Q: Which surface of the bacterial ribonuclease VapC does this 93-residue minibinder cover?

Target: MHKILLDTGAFVALLDKSEGKHVQCAEFLKTFNGEIYTTEPVLTETLYLLGPSIKAERACVDFILQGGVTLVPQSHESLSRAIILMEKYKDIPMDFADATLVVLAEETDIDEVLTLDRKGFQAYRIHGRKSFRIWPR

Starting binder: FSLDFSTLTPEETEEYRKGLEAILKDDSLSPEQKARLIFLLNVEYFGVRLDLDPDSPGAKRLDRRFARRGDLDEDDNSPQGKRLRATRRELEQ

Predicted structure:
């Protein structure tokens, strides 16, 4: 069973038909057979970027509620790890939403991500070692 | 998702209904796959385009995020592609 993380940029691209990468992200989603995970900071950032469109925000939340993506909450442990990663990657920089995805990768050993931020995710390492496989290609 | 069928032609409405029926009847799809396909169908027929004013705060924030972090397509000569490359140049100054 394939497992993949969903980042903010790709999430916005799925919801916004005017996004230049909408088609590539949609085509990936159409053919993906597996589990997709994201975090509450990614959701918060996505909703912020979709404003002012309440229609897009409703579509975003409904996608999660209908089982399109599994939402993983933060814990004290994940927050502690996230800030360590943000300090390590301060020069990129790594924002909090990205940090929560890397922590989730470390907690679950998921090494695939659907993102439009190739430069960030090409630099991040899971457990300080493993590279992400980045989608869409 | 808000489904306003009055925004569709009769042909589009029939295409949507056939597409939805095909997804729901496909027993080879997991519940998650069905949810994703229905989501994409809804975006296709009822989704939004956020090409609001390119100078609005929201549009600029999105451009800066993609320009700072994403791989920019140097061959994308659409208004969006050109705008993203210009935004990256500003950020690099």
């Amino acid at each position: 069973m394939h497992k993949i993380l969903l980042d903010t940029g790709a999430f916005v691209a799925l919801l916004d038909k005017s996004e230049g990468k909408h088609v590539q992200c949609a085509e990936f989603l159409k053919t993906f057979n597996g589990e997709i995970y994201t975090t509450e900071p990614v959701l918060t950032e996505t909703l912020y970027l979709l404003g002012p469109s309440i229609k897009a925000e409703r579509a975003c939340v409904d996608f999660i509620l209908q089982g399109g993506v599994t939402l993983v909450p933060q814990s004290h442990e994940s927050l502690s790890r996230a800030i360590i990663l943000m300090e390590k990657y301060k020069d990129i920089p790594m924002d909090f939403a990205d940090a929560t995805l890397v922590v989730l990768a470390e907690e679950t050993d998921i090494d695939e991500v659907l993102t439009l931020d190739r430069k960030g995710f090409q630099a991040y390492r899971i457990h300080g070692r493993k590279s992400f496989r980045i989608w869409p290609r | 998702f808000s489904l306003d069928f009055s925004t569709l032609t009769p042909e589009e409405t029939e295409e949507y209904r056939k597409g939805l029926e095909a997804i729901l009847k496909d027993d080879s799809l997991s519940p998650e796959q069905k949810a994703r396909l229905i989501f994409l169908l809804n975006v296709e027929y009822f989704g939004v385009r956020l090409d609001l004013d390119p100078d609005s705060p929201g549009a600029k924030r999105l451009d800066r995020r993609f320009a700072r972090r994403g791989d920019l397509d140097e061959d994308d000569n659409s208004p969006q592609g050109k705008r993203l490359r210009a935004t990256r140049r500003e950020l690099e100054q």

A: Binder helix 2 covers a hydrophobic patch around the target's Leu14, Leu15, Leu29 and Phe63. The following loop follows target Asp16 to Ser18, helix 3 reaches from target Leu49 to an acidic cluster including Asp95 and Asp98, and helix 4 approaches target Glu19. All structures and effects on binding here are computed, so they are plausible guesses rather than measurements.

Q: Binder Arg36 touches target Leu29, Ile36 and Phe63 and hydrogen-bonds to nearby backbone; binder Gln80 bonds to target Glu19 and Gly20. Does R36T/Q80R strengthen, weaken or preserve binding?

A: Preserves it, by this estimate. Thr36 keeps only target Leu29, while Arg80 forms a salt bridge with target Glu19. Loss and gain may cancel.

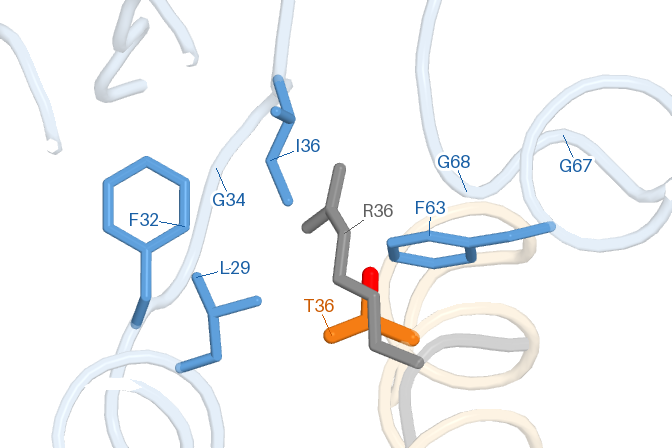
R36T near target Leu29, Ile36 and Phe63, with the old side chain gray, the new orange and target residues blue. Dashes in these pictures mark polar contacts in a single prediction; a bond that most other predictions lack is treated as absent in the text.

Q: Binder Phe39 rests against target Leu14, Leu15, Leu29 and Phe63. Would ordering F39R give me a better binder?

A: No, a worse one is predicted, with no reliable placement on the target. Burying a charge among hydrophobic side chains is probably costly.

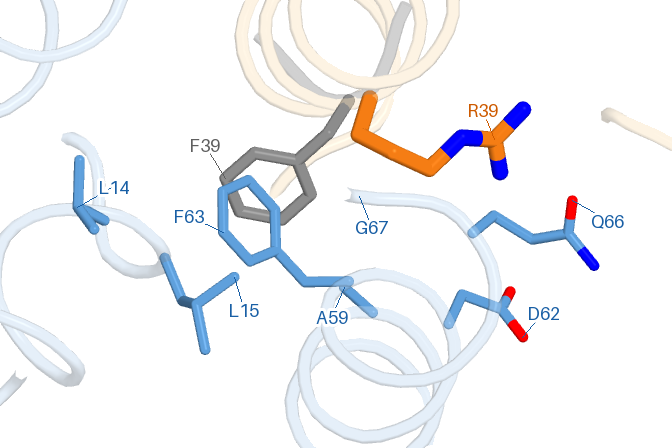
F39R near target Leu14, Leu15 and Phe63.

Q: Binder Phe1 contacts target Ala59 and Asp62; binder Ser2 grazes target Lys55 and Arg58. Claim: F1Y/S2Q beats the baseline. Agree or disagree?

A: Disagree; predicted binding is about equal. Tyr1 keeps the same contacts and Gln2 only brushes target Arg58, apparently adding little.

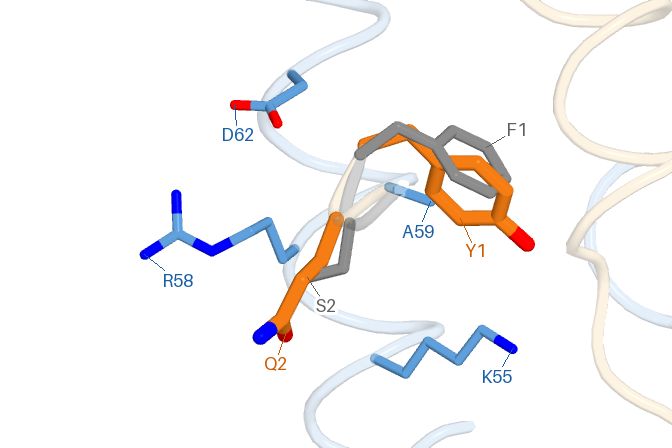
F1Y/S2Q near target Arg58, Ala59 and Asp62.

Q: R36Q/G47L replaces the binder's backbone-bonding Arg36 and a glycine skimming target Lys17 and Lys55. Is the effect on affinity positive, negative or null?

A: Negative, as modelled. No dependable pose emerges, so contacts cannot explain it, though the loop may need glycine's flexibility.

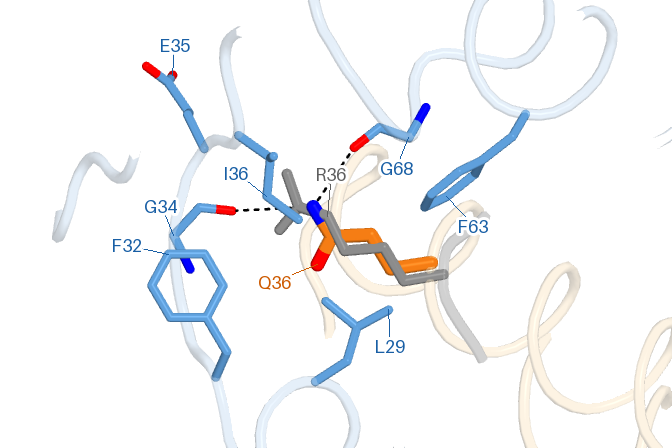
R36Q near target Leu29, Gly34 and Phe63.

Q: F39H/R69Y changes the binder's Phe39, on the hydrophobic patch, and Arg69, which pairs with target Asp95, Asp98 and Asp117. Will it bind worse?

A: Yes, worse in the prediction, with an uncertain pose. Polar histidine may suit the patch poorly, but either edit could be responsible.

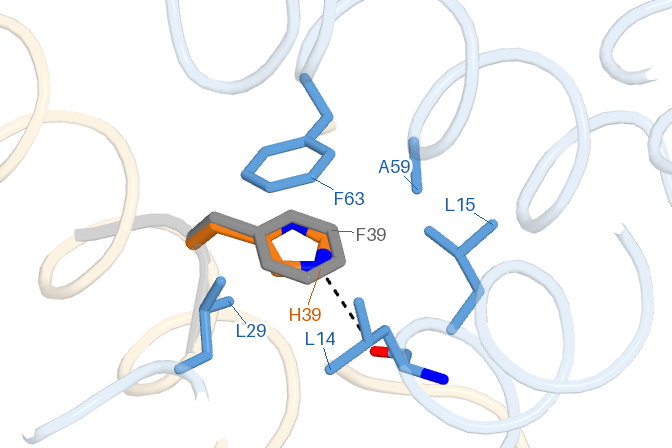
F39H near target Leu14, Leu15 and Phe63.

Q: What is your estimate for R69N alone, replacing that salt-bridging arginine?

A: It preserves binding, by this estimate. Asn69 touches target Asp117 but loses the salt bridges, suggesting they bring little net benefit here.

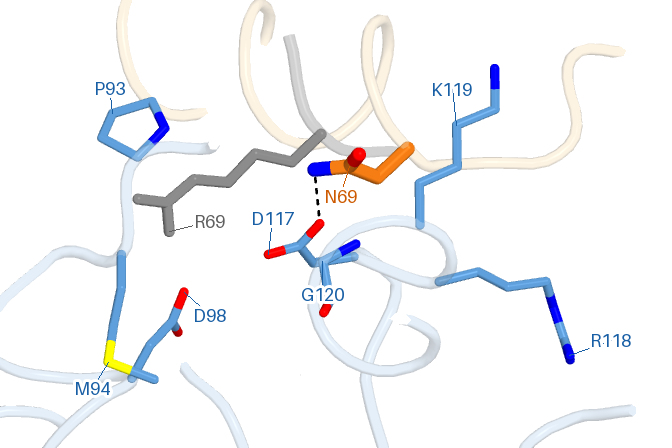
R69N near target Asp98, Asp117 and Lys119.

Q: Binder Gln33 lies against target Asn33. Would Q33R give me a better binder?

A: No, an equivalent one is expected. Arg33 meets the same neighbor, and its charge finds no partner.

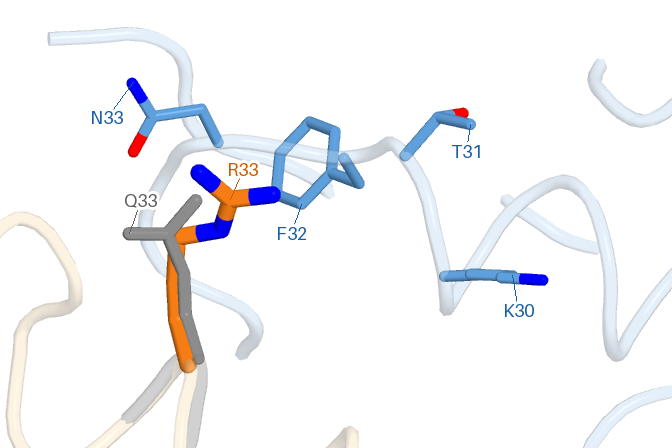
Q33R near target Lys30 and Asn33.

Q: Binder Leu62 touches target Val12 and Leu49, while binder Arg69 faces the acidic cluster. I claim L62R/R69K binds better. Agreed?

A: Agreed, it is predicted to bind far better and becomes the baseline. Arg62 still touches target Leu49 and hydrogen-bonds to the backbone there and at Gly51. Lys69 keeps salt bridges to target Asp95 and Asp98. Arginine's reach to backbone carbonyls plausibly helps, though neither edit is isolated.

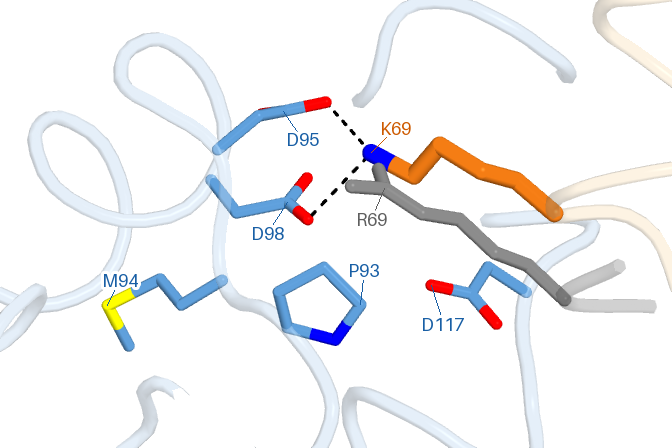
R69K near target Asp95, Asp98 and Asp117.

Q: R36V/L50G shortens the binder's Arg36, on the hydrophobic patch, and its Leu50, which touches target Asp16 and the target's own Leu50. Positive, negative or null for affinity?

A: Null, as computed. Val36 loses the hydrogen bonds but still meets target Leu29 and Phe63. Gly50 keeps backbone bonds to target Asp16 and Ser18, which may matter more than the side chain.

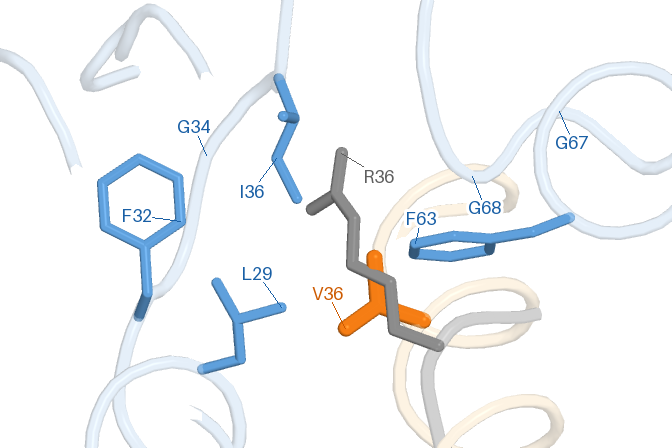
R36V near target Leu29, Phe63 and Gly68.

Q: Binder Arg62 bonds to target Leu49 and Gly51, and binder Gln80 to target Glu19 and Gly20. Is R62L/Q80I going to bind worse?

A: Yes, far worse, by prediction. Leu62 merely touches target Leu49, and Ile80 makes no lasting contact. Neither side chain can hydrogen-bond, which likely explains the drop.

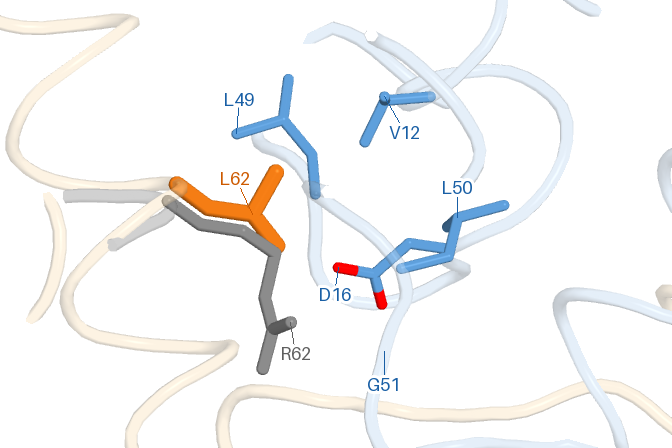
R62L near target Val12, Leu49 and Gly51.

Q: Binder Arg65 touches target Thr8 and Leu49 and pairs with target Glu45. Does R36T/R65Y, which also removes the arginine on the hydrophobic patch, strengthen, weaken or preserve binding?

A: Strengthens, by this estimate, and both edits carry forward. Tyr65 lies against target Thr8, Gly9 and Leu49, Thr36 meets target Leu29 and Phe63, and binder Lys69 gains a salt bridge to target Asp117. The ring may fit this surface better, but the credit cannot be divided.

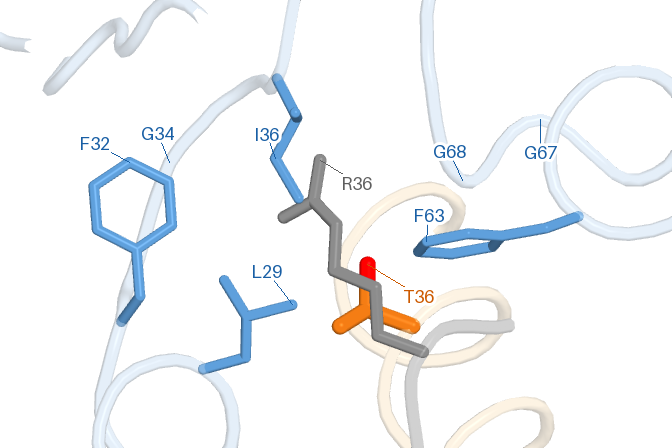
R36T near target Leu29, Ile36 and Phe63.

Q: Binder Glu32 sits near the like-charged target Glu35, and binder Gln80 still bonds to target Glu19 and Gly20. Would ordering E32N/Q80M get me a better binder?

A: No, an equivalent one, as modelled. Asn32 bonds to the backbone of target Gly67, while Met80 hardly reaches the target. Relieved repulsion may offset the lost bonds.

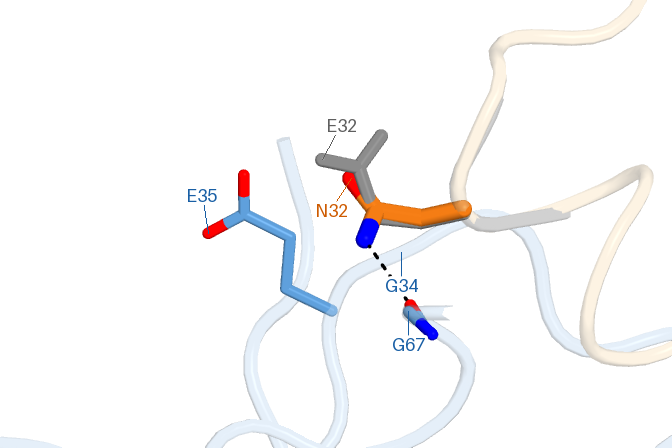
E32N near target Glu35 and Gly67.

Q: F39W/R62V alters the binder's ring on target Leu14, Leu15 and Phe63 and its arginine at target Leu49 and Gly51. Claim: it beats the baseline. Agree?

A: Disagree; it is predicted to bind worse. Trp39 keeps those contacts and adds a bond to the backbone of target Ala59. Val62 touches target Val12 and Leu49 without hydrogen bonds, which seems the likelier cause.

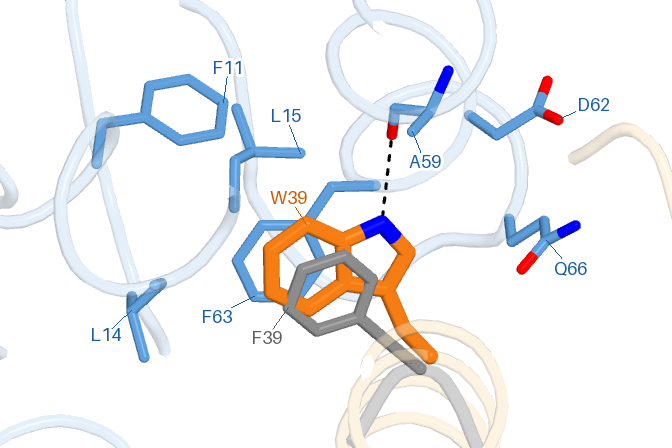
F39W near target Leu14, Ala59 and Phe63.

Q: The backbone of binder Phe46 bonds to target Lys55. Is F46V/R62E, again replacing that arginine, positive, negative or null?

A: Strongly negative for predicted affinity. Val46 touches target Lys55 without the bond, and Glu62 lands near target Asp16 and Glu19, where repulsion probably hurts. Binder Phe1 also loses its contacts.

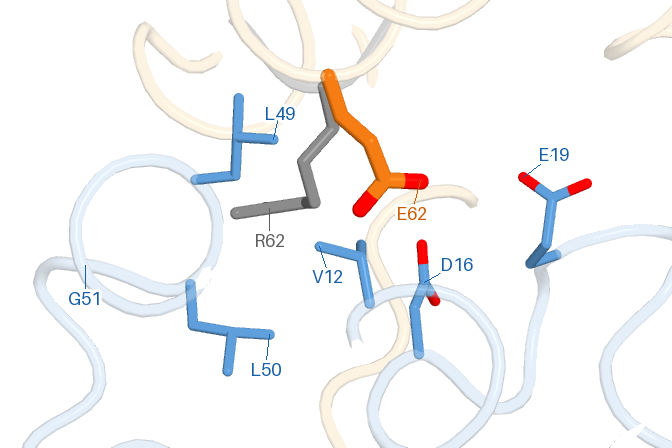
R62E near target Val12, Asp16 and Glu19.

Q: Binder Gln33 now hydrogen-bonds to target Asn33, and binder Leu50 rests on target Asp16 and Leu50. Will Q33L/L50K bind worse?

A: Yes, worse, as computed. Lys50 gains a salt bridge to target Glu19 but gives up leucine's packing, Leu33 cannot make glutamine's bond, and binder Asp51 lets go of target Ser18. The losses apparently outweigh the gain.

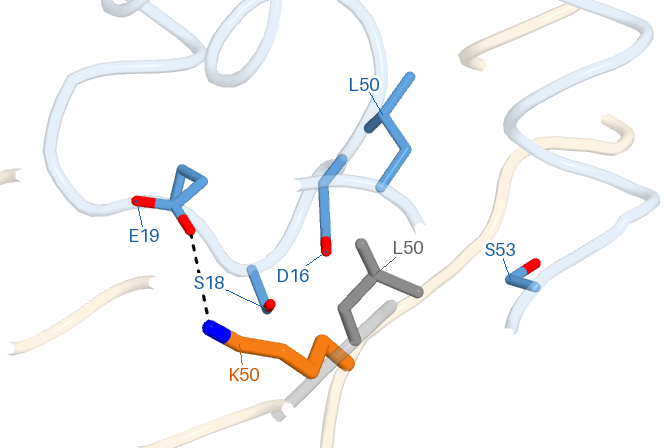
L50K near target Asp16, Ser18 and Glu19.

Q: Binder Leu84 has no consistent target contact. What is your best estimate for L84R?

A: It strengthens predicted binding and joins the baseline. Arg84 forms a salt bridge with target Glu19, which loses its bond to binder Gln80, and binder Asp71 gains a backbone bond to target Leu116. The long, positive side chain probably helps by reaching an acid that leucine cannot engage.

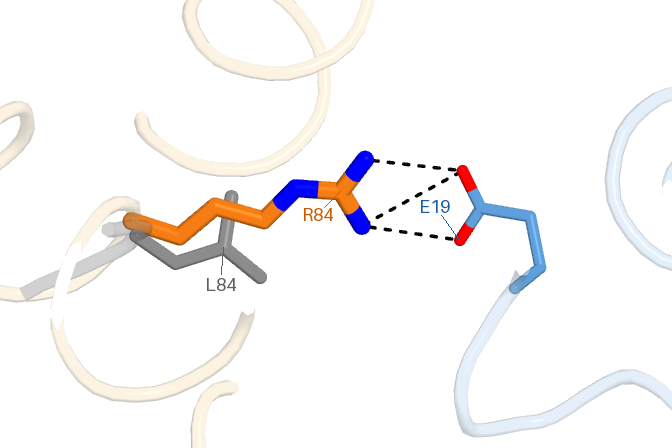
L84R near target Glu19.

Q: Binder Arg61 leans on target Tyr48 and bonds to the backbone there and at Gly51. Would R61M give me a better binder?

A: No, an equivalent one is predicted, so the baseline stays. Met61 keeps only the packing against target Tyr48, which may be enough.

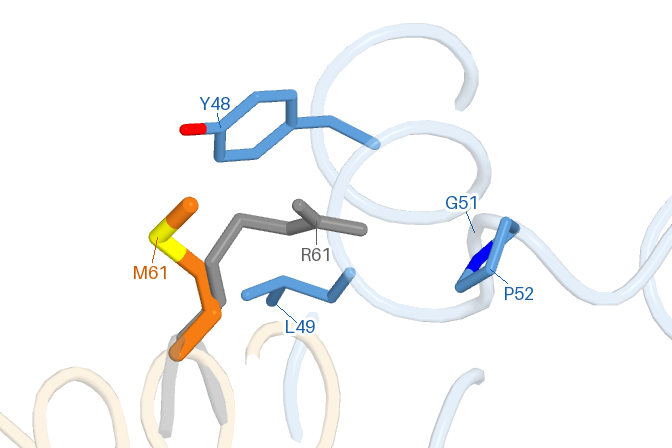
R61M near target Tyr48 and Gly51.

Q: Which design ranks best overall?

A: The one carrying R36T/L62R/R65Y/R69K/L84R. It is predicted to bind far better than the start, with a confidently modelled interface.

Its sequence: FSLDFSTLTPEETEEYRKGLEAILKDDSLSPEQKATLIFLLNVEYFGVRLDLDPDSPGAKRRDRYFARKGDLDEDDNSPQGKRRRATRRELEQ

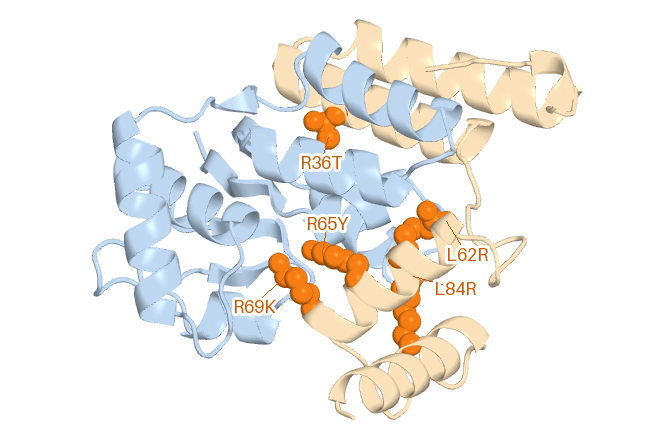
The final complex, with the target pale blue, the binder pale orange and side chains that differ from the start as orange spheres.

Q: What does this target want from a binder?

A: The predictions favor hydrophobic cover from binder Phe39 and Leu40, plus a loop whose backbone bonds to target Asp16, Lys17 and Ser18. On helix 3 they favor Arg62 reaching the backbone of target Leu49, aromatic Tyr65 against target Thr8, and Lys69 at the acidic cluster, although these all come from paired edits. Binder Arg84, opposite target Glu19, helps as a single edit.

Binder positions 1, 2, 33, 61 and 69 each tolerate some change, and position 36 accepts threonine or valine. The predictions argue against a charge at binder position 39 and against giving up Arg62: every design that replaces it ranks lower, whether with a hydrophobic side chain or with an acid facing the target's own.